Changing a minibinder against Kelch-like protein 17

The target was Kelch-like protein 17 isoform X2 from Neoptera, possibly a single domain of it: MFVHLNGQLCDVTLRCGMDTIHAHRVVLASTSPYFHAMFNDDMVEKGQTEIGFQDIDAMALRHLVDFSYTGEIMITEENVQVLLPASSLLQISSVREACCKFLMRQLHPSNCLGIRSFAGE

The starting binder was: NFRVRFGRENLEFLIKQYKYYVEKLKRLKEEGDEDEEEEIERIEKLVEALFIVIQRLIKRFEKASQ

Predicted starting complex, target first:
């Protein structure tokens, strides 16, 4: 899914690996208590702020940012394993819960403990 | 595949922010303080971005309800 992110109007830059994502603080805060707490009253900050992430996948971060702008996200076999820890870190509960349900439907019961340990971080 | 959708509460948060900054912008312009010109420009950019995002989300909710 393509999301229009205009760098001229953006006020925060997210870095993850070699990837960068330009965004708006207030939009990120709308879905993410993590970002909401981080930005607090700084929704109109002088200049751009750069925030680095080392613990999550760059594609997963991009999908969650797109979710904040478009209002929907698709969970797939190809993205769920990286999307779950990213949504957990950013506290995007609806996506995290859906990832858990998606994984539970796919897995034999004997694998549940392994997934829960991974998701628990 | 699972589709997860933005909740109405997330849209309401954005609308509340839009209204707050529109009102703040109005007050800053009425005060006319030269030191606030850069903040006025930043808030104008934010209000424009919020309007665009909110309009796109409203259209998505309206389309989904049909």
């Amino acid at each position: 899914m393509f999301v229009h992110l205009n760098g001229q109007l953006c006020d925060v830059t997210l870095r993850c690996g070699m990837d960068t994502i330009h965004a708006h603080r207030v939009v990120l805060a709308s879905t993410s208590p993590y970002f909401h707490a981080m930005f607090n009253d700084d929704m109109v900050e002088k200049g751009q702020t750069e925030i680095g992430f080392q613990d999550i996948d760059a594609m997963a971060l991009r999908h969650l940012v797109d979710f904040s702008y478009t209002g929907e996200i698709m969970i797939t076999e190809e993205n769920v394993q990286v999307l779950l820890p990213a949504s957990s870190l950013l506290q995007i509960s609806s996506v995290r819960e859906a990832c858990c349900k998606f994984l539970m439907r796919q897995l034999h019961p004997s694998n549940c403990l392994g997934i829960r340990s991974f998701a628990g971080e | 595949n699972f589709r997860v959708r933005f909740g109405r509460e997330n849209l309401e948060f954005l609308i509340k922010q839009y209204k707050y900054y529109v009102e703040k912008l109005k007050r800053l312009k009425e005060e006319g303080d030269e030191d606030e010109e850069e903040e006025i420009e930043r808030i104008e950019k934010l209000v424009e971005a919020l309007f665009i995002v909110i309009q796109r989300l409203i259209k998505r909710f309206e389309k989904a309800s049909q």

All structures and binding effects described here were computed, not measured.

The first design was F6V+R42L+L57F. In the starting binder, loop residue Phe6 touched the target's Thr31 and Gly71, while on the second helix Arg42 met target Val44 and Lys46, and Leu57 met Thr70. Predicted binding improved, and this became the current lead. Val6 kept the backbone hydrogen bond to Gly71 and exchanged Thr31 for Phe67, Leu42 reached target Leu9, and Phe57 spread across Ser68, Thr70 and Gly71. Better nonpolar packing may have helped, but no single change could be credited.

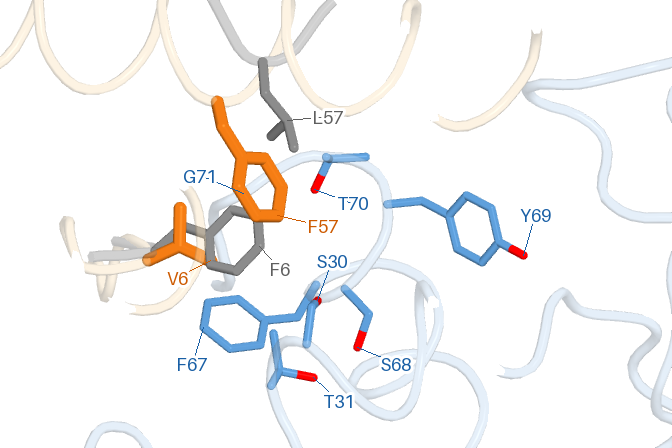
F6V and L57F near target Thr31, Phe67 and Ser68 to Gly71, with old side chains gray, new ones orange and target residues blue. These views use one predicted model apiece and draw its polar contacts as dashes; only those that persist from model to model count as bonds in the text.

F57R replaced the binder ring lying over target Ser68, Thr70 and Gly71. Modelled binding trailed far behind that of the current lead. Arg57 hydrogen-bonded to the backbone of target Tyr69 but kept only Gly71 of the earlier contacts, and binder Arg56 lost its own bond to that backbone. A flexible, charged chain was probably a poor substitute for a broad hydrophobic face.

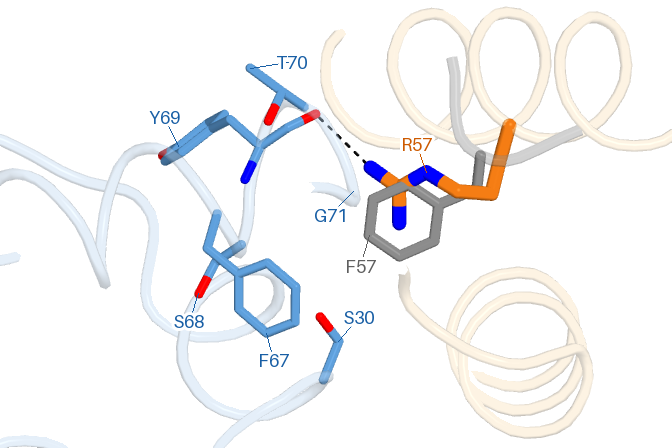
F57R beside target Ser68, Tyr69, Thr70 and Gly71.

F2I altered the binder's strand, where Phe2 made a backbone hydrogen bond with target Ile75 and nestled among Ile75, Ala98, Lys101, Phe102 and Arg105. The predicted stability of the complex was essentially unchanged, and Phe2 stayed. Ile2 preserved all these contacts except Ala98, suggesting that an aliphatic side chain could serve here too.

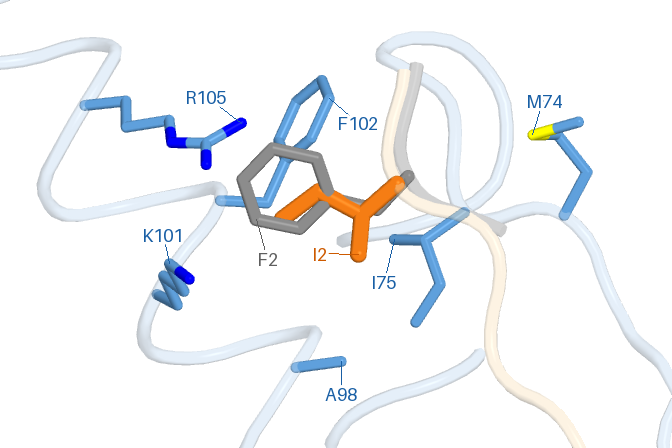
F2I among target Ile75, Ala98, Lys101, Phe102 and Arg105.

R56N shortened a second-helix residue that hydrogen-bonded to the backbone of target Tyr69 and rested against Thr70. According to the model, binding increased, and the change joined the current lead. Asn56 made the same two contacts, and binder Val53 gained one with target Val27. The contacts hardly explained the gain, though a shorter chain may give up less freedom in making the same bond.

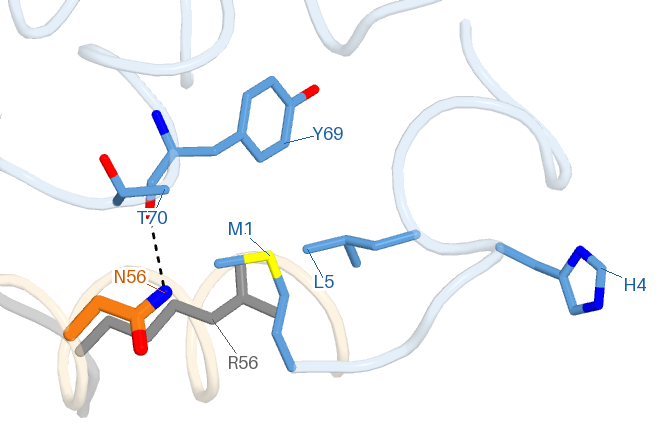
R56N next to target Tyr69 and Thr70.

Next came R3T+N10Q+E41R. Binder Arg3 formed a salt bridge with target Glu72 and touched Met74, Asn10 on the first helix hydrogen-bonded to the backbone of target Ser30, and Glu41 on the second leaned on Leu9. Computed binding held about level, and none of these changes was kept. Thr3 touched only Glu72, Gln10 traded the hydrogen bond for contact with Thr31, and Arg41 merely grazed Leu9. The lost interactions seemed dispensable, unless the changes offset one another.

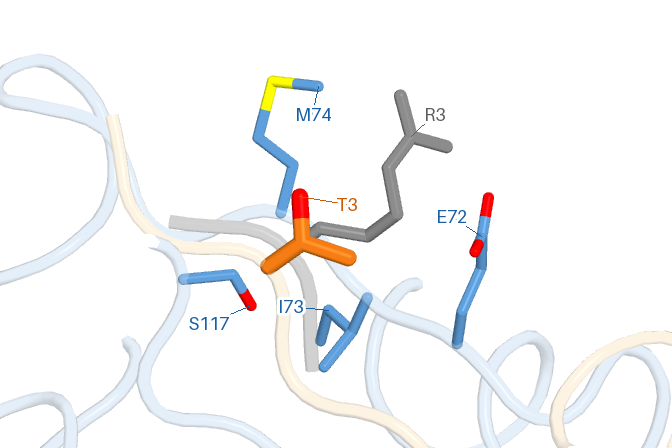
R3T near target Glu72, Ile73 and Met74.

F2V+R3T+F57H combined changes at binder Phe2, in the target's Ile75 and Phe102 pocket, Arg3, paired with target Glu72, and Phe57, over target Ser68, Thr70 and Gly71. Predicted binding fell short of the current lead's. Val2 kept its backbone bond but its side chain reached only Phe102, and Thr3 lost the salt bridge. His57 hydrogen-bonded to the Ser68 backbone and touched Gly71, leaving Thr70. Each change gave up some packing, so this design alone could not identify the cause.

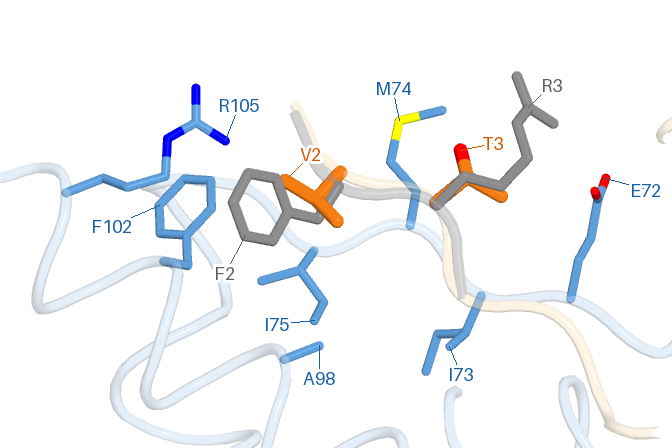
F2V and R3T near target Glu72, Met74, Ile75 and Phe102.

R3T was then made alone, replacing the binder arginine that met target Glu72 and Met74. The modelled complex was about as stable as before, and Arg3 was retained. Thr3 still touched Glu72, without the salt bridge or the Met74 contact. The charge was probably redundant, since binder Arg5 and Arg60 also paired with Glu72 in the current lead.

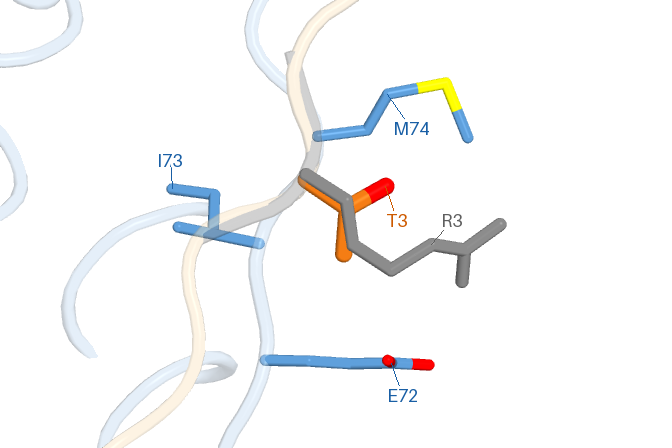
R3T beside target Glu72, Ile73 and Met74.

F2V alone removed the binder ring from among target Ile75, Ala98, Lys101, Phe102 and Arg105. In the model, binding was largely unaffected, and the current lead stood. Val2 kept just the backbone bond to Ile75 and contact with Phe102, so strand pairing may have mattered more here than filling the pocket. With F2V and R3T each tolerated, His57 became the likeliest cause of the triple change's predicted loss, though a combined effect remained possible.

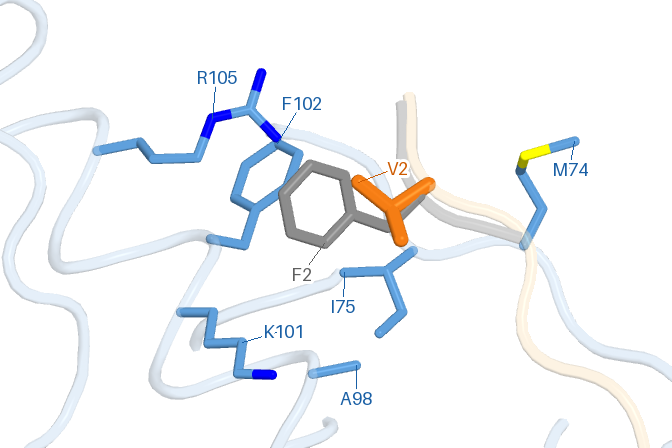
F2V facing target Ile75, Ala98, Lys101, Phe102 and Arg105.

V4L+F13A+K45R involved the binder's strand and both helices. Val4 paired through its backbone with target Ile73 and sat against Ile75, Ser94 and Val95. Phe13 covered target Ala29, Ser30, His36 and Met43, and Lys45 touched Leu9. Predicted binding deteriorated sharply. The model could not place this binder reliably, so there were no new contacts to read. Crowding by Leu4 and loss of the Phe13 ring were both plausible causes, but none of the changes was isolated.

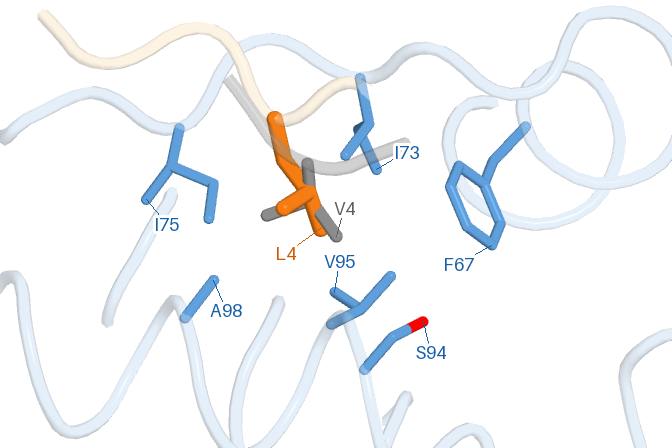
V4L with target Ile73, Ile75, Ser94 and Val95.

A49V enlarged a small residue on the binder's second helix that touched target His24. Its computed binding resembled that of the current lead, which kept alanine. Val49 still met only His24, so the added bulk apparently found little more to grip.

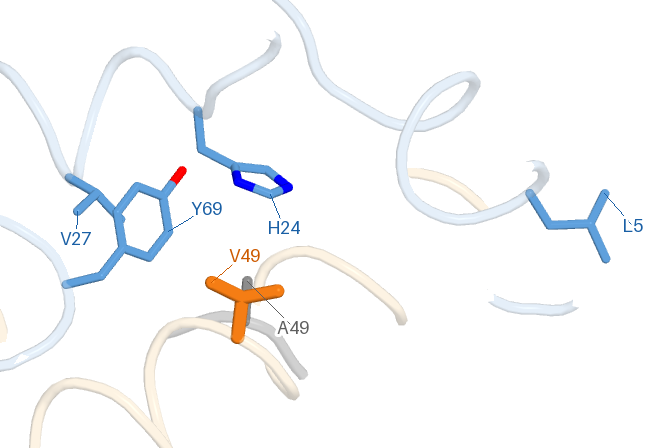
A49V near target His24, Val27 and Tyr69.

V4S put a hydroxyl on the binder's strand where valine had met target Ile75, Ser94 and Val95. It was predicted to destabilize the complex severely. Ser4 kept the backbone pairing with Ile73 and added a hydrogen bond to the Ser94 backbone, but the valine's packing was gone. A polar bond probably could not repay the loss of nonpolar contact in this hydrophobic recess.

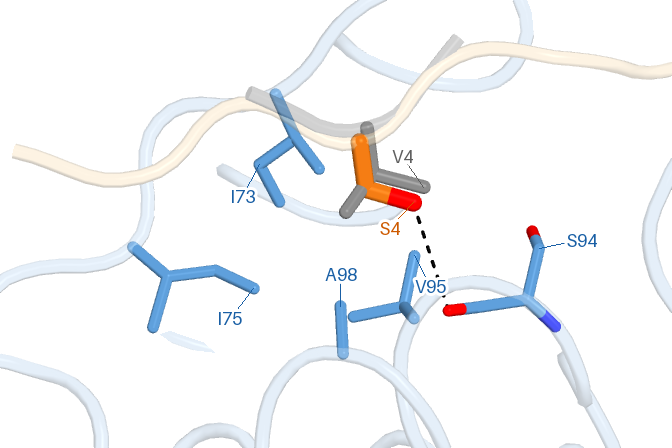
V4S among target Ile73, Ile75, Ser94 and Val95.

N1H changed the binder's N-terminal residue, which lay against target Met74 and Thr76. The model showed binding to be much the same, and the change was not adopted. His1 touched the same residues, consistent with a permissive position at the end of the chain.

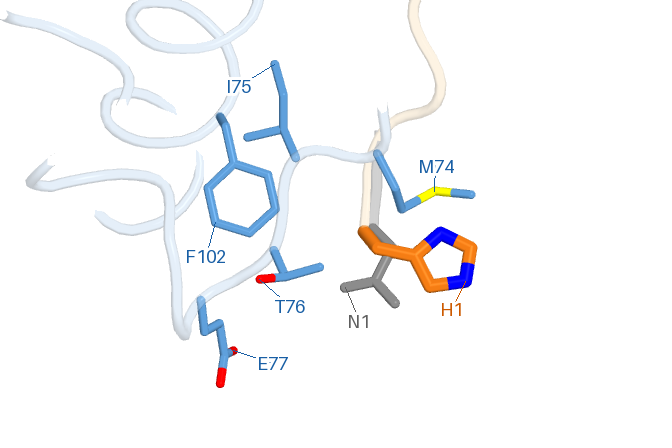
N1H beside target Met74 and Thr76.

N10L replaced the binder amide that hydrogen-bonded to the backbone of target Ser30. Predicted binding dropped steeply. Leu10 lay against Ser30 and Thr31 without that bond, and several contacts elsewhere were lost, including binder Val4 with target Val95. Since glutamine had also lost the bond and was tolerated in combination, the likelier problem was a nonpolar group pressed against a polar patch.

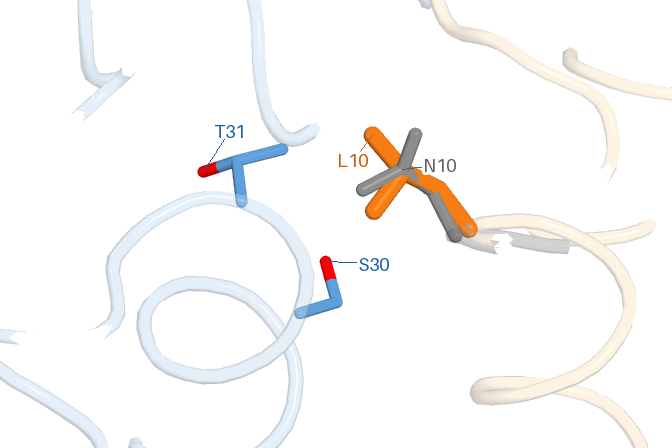
N10L against target Ser30 and Thr31.

In R3F+V6Y+L46N, the binder gave up Arg3, which met target Glu72 and Met74, Val6, which met Phe67 and Gly71, and Leu46, which lay on His24, Val26 and Val44. Modelled binding was far weaker than the current lead's. Phe3 touched only Met74. Tyr6 added contacts with Thr31 and Ser68, including a hydrogen bond to the Ser68 backbone. Asn46 bonded to target Asp11 and kept Val44 but left His24 and Val26. Lost hydrophobic packing at position 46 or crowding at position 6 could have been responsible, and the effects could not be separated.

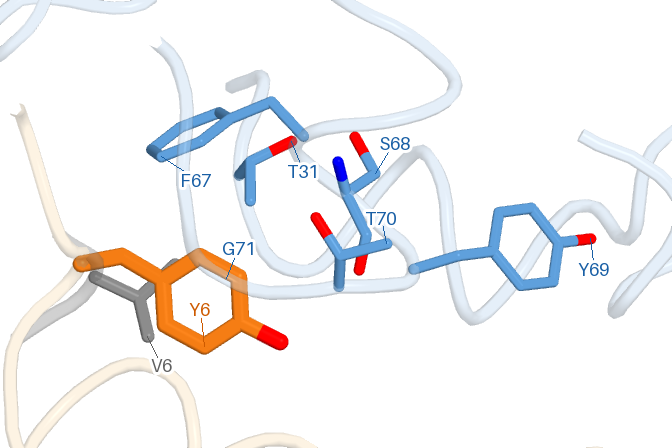
V6Y near target Thr31, Phe67, Ser68 and Gly71.

E37A removed a charge from the binder's second helix, at a position with no persistent target contact. The predicted stability of the complex stayed about the same, and Glu37 remained. Ala37 made no lasting contact either, which probably explained the indifference.

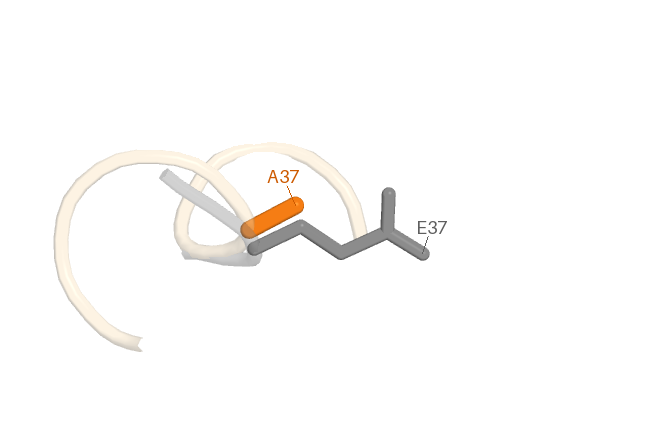
E37A, with no target residue close enough to be drawn.

N10T placed a beta-branched residue where binder Asn10 bonded to the backbone of target Ser30. According to the model, binding decreased. Thr10 kept a bond to that backbone and packed against Ser30, but binder Asn56 lost its hold on target Tyr69 and Thr70. Keeping the Ser30 bond was therefore not enough, and branching near the backbone may have shifted how the helices sat.

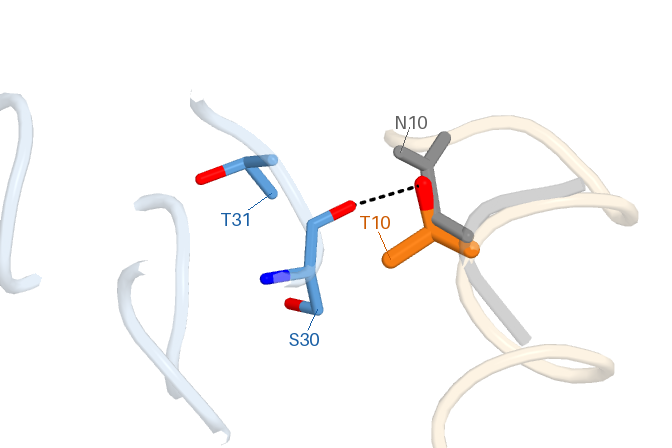
N10T beside target Ser30 and Thr31.

The best design overall carried F6V+R42L+R56N+L57F. It had a confidently modelled interface and was predicted to bind far better than the starting binder: NFRVRVGRENLEFLIKQYKYYVEKLKRLKEEGDEDEEEEIELIEKLVEALFIVIQNFIKRFEKASQ

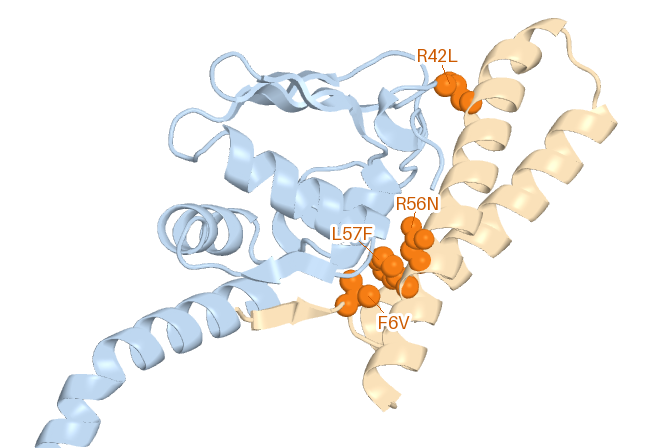
The whole final complex, with the target pale blue, the binder pale orange and the side chains that differ from the start as orange spheres.

For this target, the predictions favored a binder whose positions 2, 4 and 6 paired through their backbones with target Ile75, Ile73 and Gly71, while two helices covered the neighboring surface. Position 4 called for a nonpolar side chain such as valine, with serine to be avoided. Position 57 did best with phenylalanine over target Ser68, Thr70 and Gly71, while arginine and probably histidine were unfavorable. Position 56 preferred asparagine to arginine at the Tyr69 backbone. Position 10 favored an amide beside target Ser30, asparagine or perhaps glutamine, over leucine or threonine.

Binder Val6 and Leu42 were favored only as part of a group, and Phe13 and Leu46 looked worth keeping, though neither was changed alone. Positions 1, 2, 3, 37 and 49 tolerated the single changes tried. Above all, the predictions argued against trading nonpolar packing for a new hydrogen bond, since every design that did so was computed to bind less well.